Side-chain changes in a minibinder against a Microbacterium DUF1269 protein

The target is a DUF1269 domain-containing protein from Microbacterium.

Target sequence: MTQQELGDVEFVVIELQHDRLSPRVLEALLRQVEIGALRLLDFLIVRRVSADDYHLTEVDGDEFVLAGLELRTPGLVSEDDARHFLPELPVGTLAAVILVEPTWGERLSRDLSPRGDRVLATQPIPAVIANAVLDAVRRQG

Starting binder: SSKFEREYEKLYEKLNEEQRRVFKKWIERTIKVARRKLREGGLSEDGFILFKANVLFGAAHIARKQGISEEDAERVAEALLEEVEEANR

Predicted starting complex, target first:
Amino acid sequence: MTQQELGDVEFVVIELQHDRLSPRVLEALLRQVEIGALRLLDFLIVRRVSADDYHLTEVDGDEFVLAGLELRTPGLVSEDDARHFLPELPVGTLAAVILVEPTWGERLSRDLSPRGDRVLATQPIPAVIANAVLDAVRRQG
Amino acid sequence: SSKFEREYEKLYEKLNEEQRRVFKKWIERTIKVARRKLREGGLSEDGFILFKANVLFGAAHIARKQGISEEDAERVAEALLEEVEEANR
Repeated sequence: MTQQELGDVEFVVIELQHDRLSPRVLEALLRQVEIGALRLLDFLIVRRVSADDYHLTEVDGDEFVLAGLELRTPGLVSEDDARHFLPELPVGTLAAVILVEPTWGERLSRDLSPRGDRVLATQPIPAVIANAVLDAVRRQG
Repeated sequence: SSKFEREYEKLYEKLNEEQRRVFKKWIERTIKVARRKLREGGLSEDGFILFKANVLFGAAHIARKQGISEEDAERVAEALLEEVEEANR
């Protein structure tokens, strides 16, 4: 029984070359959705137009249907999100910004059947913390 | 006739009945989306970049599912996109 509509979510930021969005990006994304590794929440193109400004281009729902993809929560990423949370992009640079919900834990739970083992929690640990712990362990050994 | 019409007819002649039905439906939907975007003020530079990616991938995706040549479907999609880009001026 789902207690919340969304689990943990992640931004995936892809710097695009030559002002092109390769169909390979869409293909890779569809593969991940089809195998149940993630749910696609939002997809947009962001251009850093100046030091302080980002121009966001949202995908049109009718447009994504042409590609065989669907967004769960379109428009969740705002301009403030781009300004606040995205990596520093050179001025003039185009990036694809993809908001996803990893679902491997939910899928694992489903595969274990109602009468079997159950996944109780999934908890991401930031890389900086995980590496700090690893370094500490290695110094003790 | 336009480049799009020629490429579309070339591919259409190679297709079986089911392939024709599915591909024609996808093309008609793509044209409908393009016309709506053009009526609504057109596509920005970045908007066209996104639209182009969706159309090219969509063509390849349908071709793969239907056993249609991906290269032929891509040529048709590229020709369609050229018309949309020209109309977007």

All structures and shifts in binding described here are computed predictions, and none has been checked by experiment.

1. Q: The starting binder is the first reference. What does A53S, in its third helix, do? A: The modelled interaction stays about the same, so Ala53 is retained. Like alanine, serine rests against target Leu21, and its hydroxyl adds a hydrogen bond to that residue's backbone. Contacts with target Arg20 and Pro23 are lost nearby, which may cancel the gain.

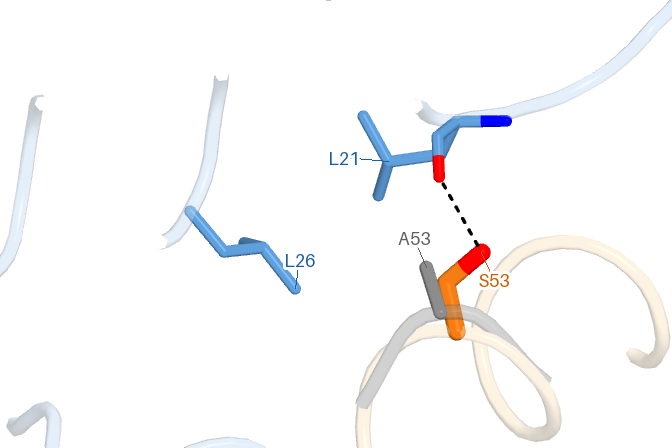
A53S beside target Leu21 and Leu26, with the old side chain in gray, the new one in orange and target residues in blue. Here and below, any dashes link polar atoms that lie close in one sampled model; the description keeps to bonds found in a majority of the models.

2. Q: What happens with L43W, in the loop before the binder's third helix, together with F57V in that helix? A: The modelled interaction gets stronger, and this variant becomes the reference. Binder Leu43 has no stable partner, whereas Trp43 lies against target Glu63 and hydrogen-bonds to it, although binder Phe51 and Asn54 give up their own hydrogen bonds there. Val57 keeps the phenylalanine's contacts with target Pro23, Leu26, Glu27 and Ala67 but falls short of Leu30. This comparison alone cannot divide the credit.

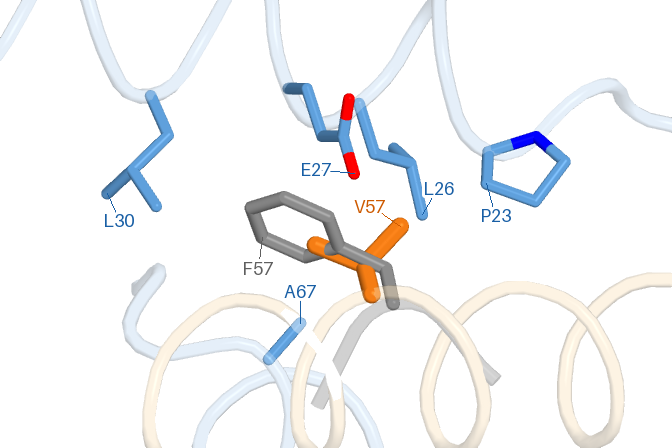
F57V among target Pro23, Leu26, Glu27, Leu30 and Ala67.

3. Q: How does the binder fare with the loop change W43M? A: Its modelled interaction is weaker, and Trp43 stays. Methionine makes no lasting contact with the target, so the tryptophan's packing and hydrogen bond with target Glu63 both disappear. This single change suggests that the indole matters, probably because it offers a broad surface and an NH donor together.

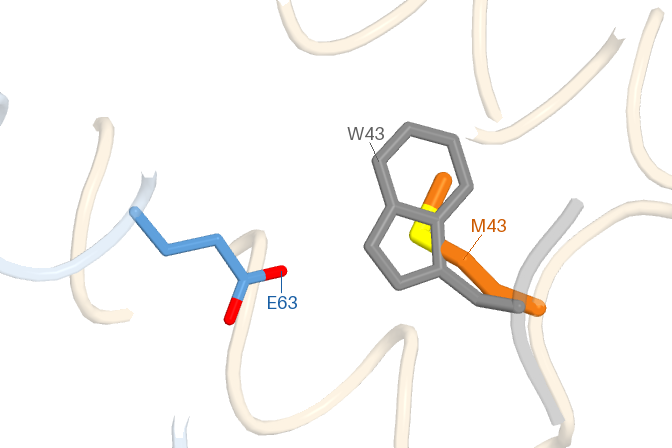
W43M next to target Glu63.

4. Q: What if W43H is paired with A53F in the third helix? A: The modelled interaction gets much weaker, and neither change is kept. Binder His43 preserves the hydrogen bond to target Glu63 but not the packing. Phe53 reaches beyond target Leu21 to Leu26 and Phe43, while binder Ile49 loses target Arg20 and Leu21. The larger ring at 53 may displace the helix, though the smaller one at 43 could share the blame.

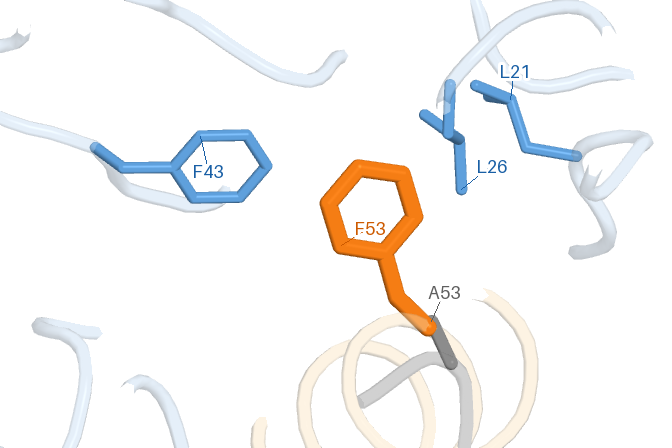
A53F with target Leu21, Leu26 and Phe43.

5. Q: What comes of T30E in the second helix plus V57R in the third? A: The modelled interaction is far weaker, and the reference stands. No reliable bound arrangement emerges, so the new contacts are unknown. In the reference, binder Thr30 touches target Leu66, and Val57 sits by target Pro23, Leu26, Glu27 and Ala67. These largely nonpolar surroundings plausibly suit charged groups poorly, but either change could be responsible.

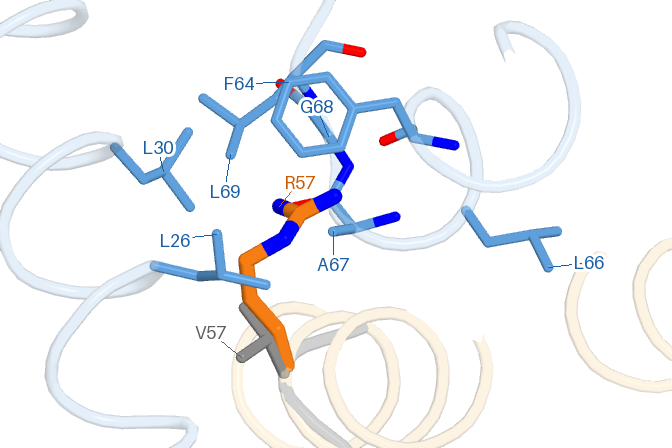
V57R laid onto the reference's pose, with target Leu26, Leu30, Phe64, Leu66, Ala67, Gly68 and Leu69.

6. Q: What is the effect of N54L, in the third helix? A: It makes the modelled interaction stronger and joins Trp43 and Val57 in the new reference. Binder Asn54 lies against target Glu63, Phe64 and Ala67, having lost its hydrogen bond to Glu63 in variant 2. Leucine keeps those neighbors and adds target Leu26. A hydrocarbon of similar size probably suits this mostly hydrophobic site better than an amide, which is costly to remove from water.

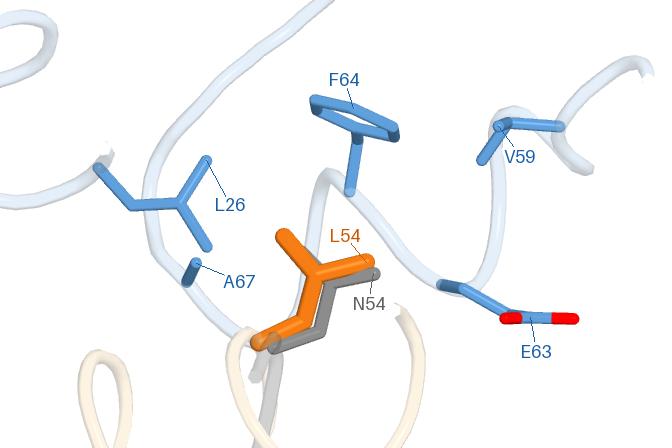
N54L surrounded by target Leu26, Val59, Glu63, Phe64 and Ala67.

7. Q: And L54Q, at the same position? A: The modelled interaction gets weaker, so Leu54 remains. Glutamine touches the same target residues and even hydrogen-bonds to the backbone of target Phe64, while binder Lys37 loses its salt bridge to target Glu63. The new bond apparently does not repay the cost of burying a polar group, consistent with leucine also outperforming asparagine.

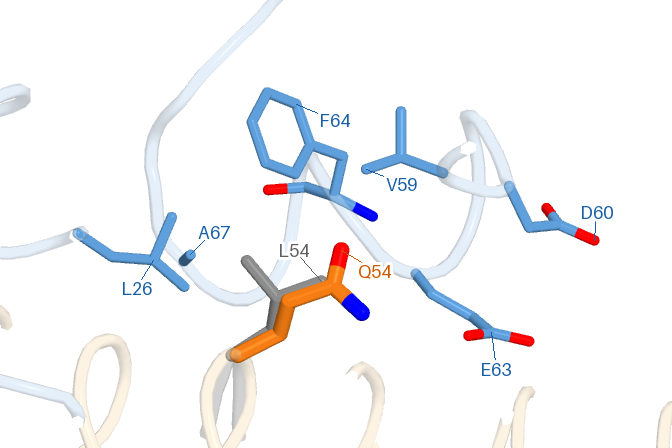
L54Q with target Leu26, Val59, Asp60, Glu63, Phe64 and Ala67.

8. Q: How do R36E in the second helix and G58L in the third act together? A: They leave the modelled interaction much weaker and are dropped. Binder Arg36 forms salt bridges with target Asp60 and Asp62, which glutamate cannot do. Gly58 only grazes target Leu66 and Ala67, whereas leucine presses on both, and binder Trp26 and Thr30 lose their hold on Leu66. Charge reversal, crowding or both may explain the result.

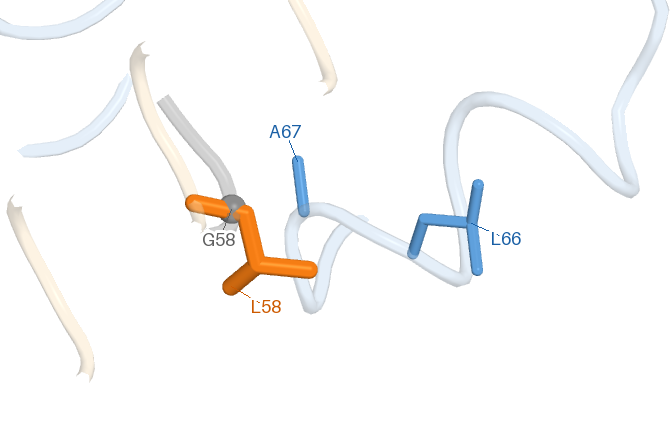
G58L facing target Leu66 and Ala67.

9. Q: What follows from W43K in the loop with A53L in the third helix? A: A far weaker modelled interaction follows, leaving the reference unchanged. Despite its positive charge, binder Lys43 does not settle on target Glu63 as tryptophan does. Leu53 meets target Leu26 instead of Leu21, and binder Ile49 again loses target Arg20 and Leu21. The echo of variant 4 suggests limited room at 53, although both variants also remove Trp43.

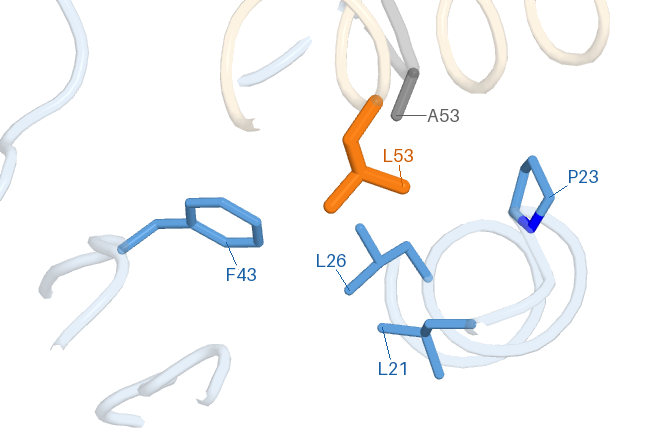
A53L near target Leu21, Pro23, Leu26 and Phe43.

10. Q: What about L54R and H61R, both on the third helix? A: The modelled interaction becomes much weaker, and both are set aside. The binder cannot be placed on the target with any certainty, so only the old contacts offer clues. Binder Leu54 occupies the site around target Leu26 and Phe64, and His61 leans on target Leu30. Burying a charge at 54 is a likely problem, given the glutamine result, but H61R is not tested alone.

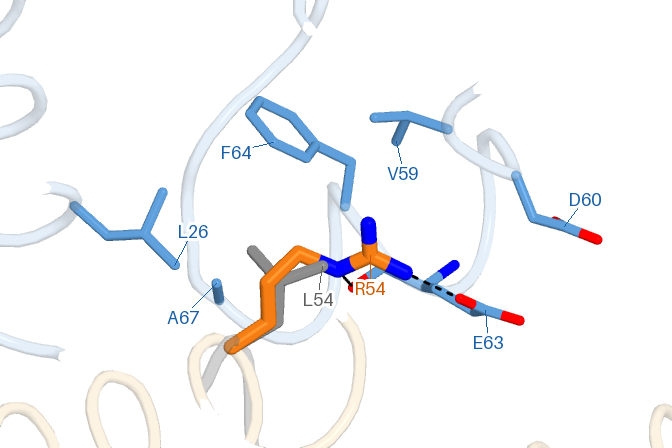
L54R with target Leu26, Val59, Asp60, Glu63, Phe64 and Ala67.

11. Q: How does V33N in the second helix, combined with R64N in the third, compare with the reference? A: The modelled interaction is weaker, and neither is carried forward. Binder Asn33 still touches target Leu66, but now offers a polar amide to a hydrophobic side chain. Asn64, shorter than arginine and uncharged, loses the salt bridge to target Glu27. Either could account for the decline.

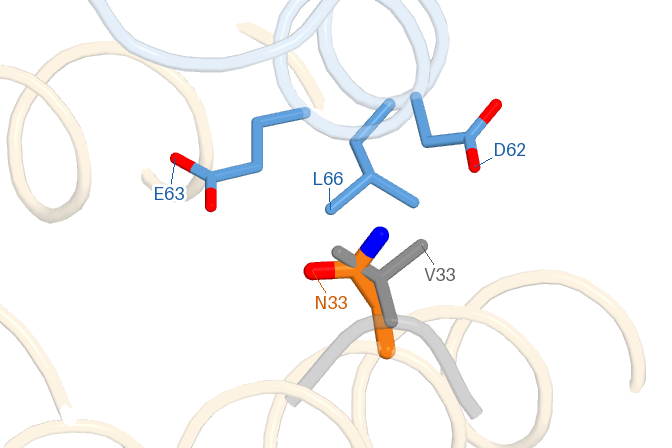
V33N beside target Asp62, Glu63 and Leu66.

12. Q: What results from S44Y in the loop and F51R in the third helix? A: The modelled interaction gets weaker, so the reference holds. Binder Ser44 only brushes target Thr57, and tyrosine finds no stable partner. Arg51 keeps the phenylalanine's contact with target Glu63, adds a salt bridge to it and reaches target Val59. However, binder Trp43 leaves Glu63, and Lys37 moves its salt bridge to target Asp60. Arginine may be competing with the existing partners of Glu63.

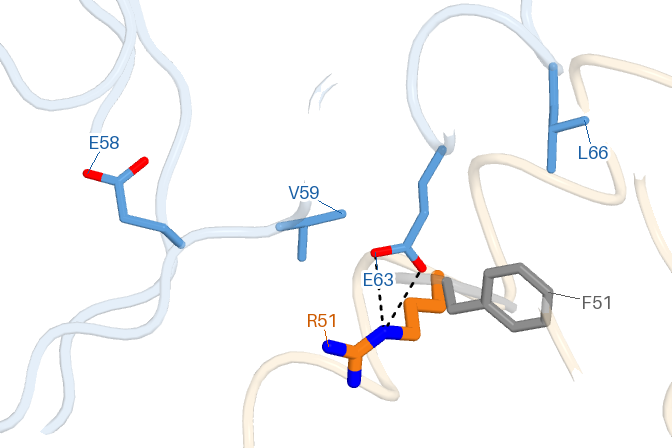
F51R with target Glu58, Val59, Glu63 and Leu66.

13. Q: What do G47S and L56M do on the third helix? A: The modelled interaction is essentially unchanged, and neither is adopted. Binder position 47 skims target Thr57 as either glycine or serine. Met56 makes lighter contact with target Pro23 than leucine does. Both positions seem peripheral enough to tolerate these modest substitutions.

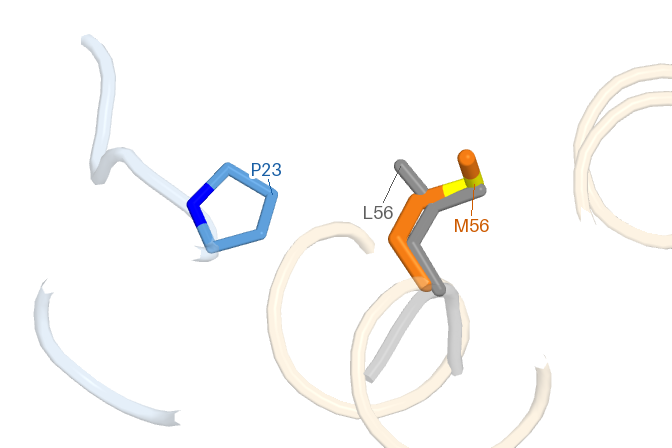
L56M next to target Pro23.

14. Q: What happens when R36G in the second helix accompanies H61Y in the third? A: The modelled interaction holds about level, and the reference is kept. Glycine forfeits the arginine's salt bridges to target Asp60 and Asp62. Binder Tyr61 keeps the histidine's contact with target Leu30 and adds a hydrogen bond to target Glu34. A loss and a gain may be cancelling, or both may be small.

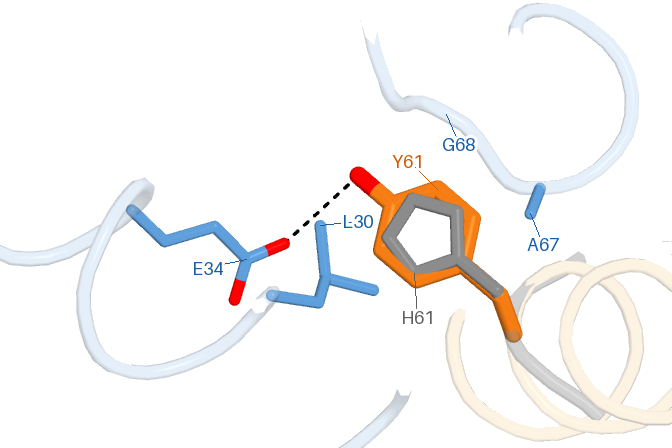
H61Y with target Leu30, Glu34, Ala67 and Gly68.

15. Q: How does the binder respond to K37R in the second helix and I49V in the third? A: There is little difference in the modelled interaction, so Lys37 and Ile49 stay. Arginine maintains the lysine's salt bridge to target Glu63. The shorter Val49 retains target Arg20 and Leu21 but no longer reaches Asp19 or Leu94. Each change conserves the side chain's character, which may be why the pair is tolerated.

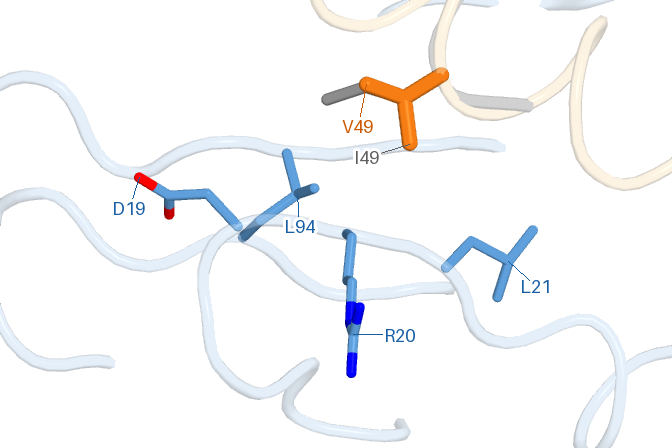
I49V among target Asp19, Arg20, Leu21 and Leu94.

16. Q: What is the outcome of L50A with V57T, both in the third helix? A: The modelled interaction gets stronger, making this the new reference. Binder Ala50 keeps target Ile45 and Val59 but gives up Leu21, Phe43 and Phe64. Thr57 keeps target Leu26, Glu27 and Ala67 but loses Pro23, and binder Lys37 switches its salt bridge from target Glu63 to Asp60. These contacts do not explain the gain. A smaller residue at 50 might let the helix seat more comfortably, but neither change is isolated.

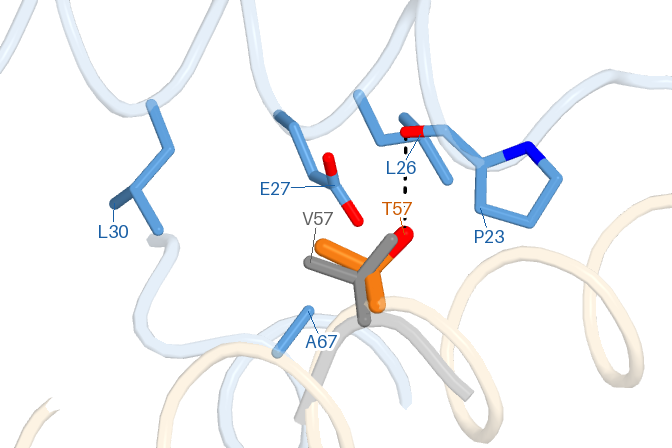
V57T with target Pro23, Leu26, Glu27, Leu30 and Ala67.

17. Q: What does T30W do in the second helix? A: It makes the modelled interaction much weaker, and Thr30 is retained. Tryptophan keeps the threonine's contact with target Leu66 and extends to Glu63. Meanwhile, packing is lost between binder Val33 and target Asp62, binder Trp43 and target Glu63, and binder Thr57 and target Ala67. Such scattered losses suggest that the large ring wedges the surfaces apart.

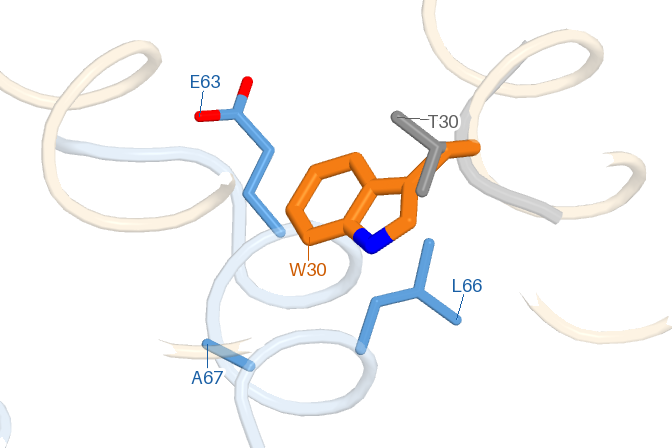
T30W beside target Glu63, Leu66 and Ala67.

The best design overall is variant 16, which differs from the start by L43W, L50A, N54L and F57T. Its modelled interaction is much stronger than the starting binder's, and its interface is predicted with confidence.

Final binder: SSKFEREYEKLYEKLNEEQRRVFKKWIERTIKVARRKLREGGWSEDGFIAFKALVLTGAAHIARKQGISEEDAERVAEALLEEVEEANR

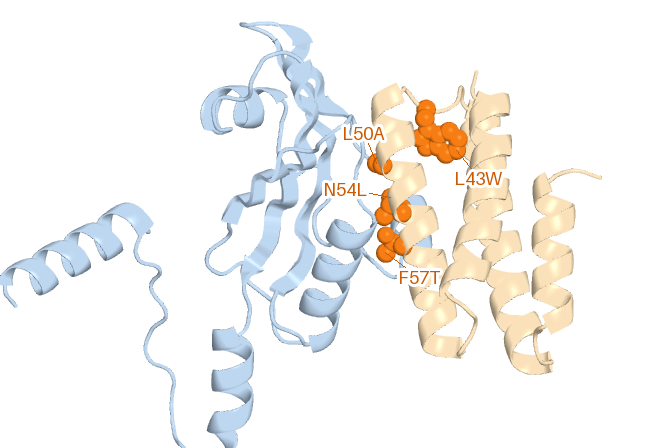
The whole final complex, with the target in pale blue, the binder in pale orange and side chains that differ from the start as orange spheres.

Against this target, the predictions favor a helix that lays compact, mostly nonpolar side chains across target Leu21, Leu26, Val59, Phe64 and Ala67. The clearest preferences, each supported by a single change, are leucine over an amide at binder position 54, tryptophan over methionine at loop position 43 beside target Glu63, and threonine over tryptophan at position 30 against target Leu66. Binder Ala50 and Thr57 are favored as a pair, position 53 accepts alanine or serine, and position 49 appears to accept isoleucine or valine.

Around this core, the best model has binder Trp26 hydrogen-bonded to the backbone of target Leu66, with binder Arg29 and Val33 against the same residue. Basic side chains meet the acidic rim: binder Arg36 pairs with target Asp60 and Asp62, binder Lys37 with target Asp60, and binder Arg64 with target Glu27. Binder Asp46 likewise pairs with target Arg47, though no individual salt bridge is shown to be essential.

The predictions disfavor bulk at binder position 30 and polar groups at 54. On the less certain evidence of paired changes, they also disfavor large residues at 53 and 58, glutamate at 30 and 36, and arginine at 51, 54 and 57. An added contact or hydrogen bond often brings no predicted benefit when neighboring contacts are lost along with it.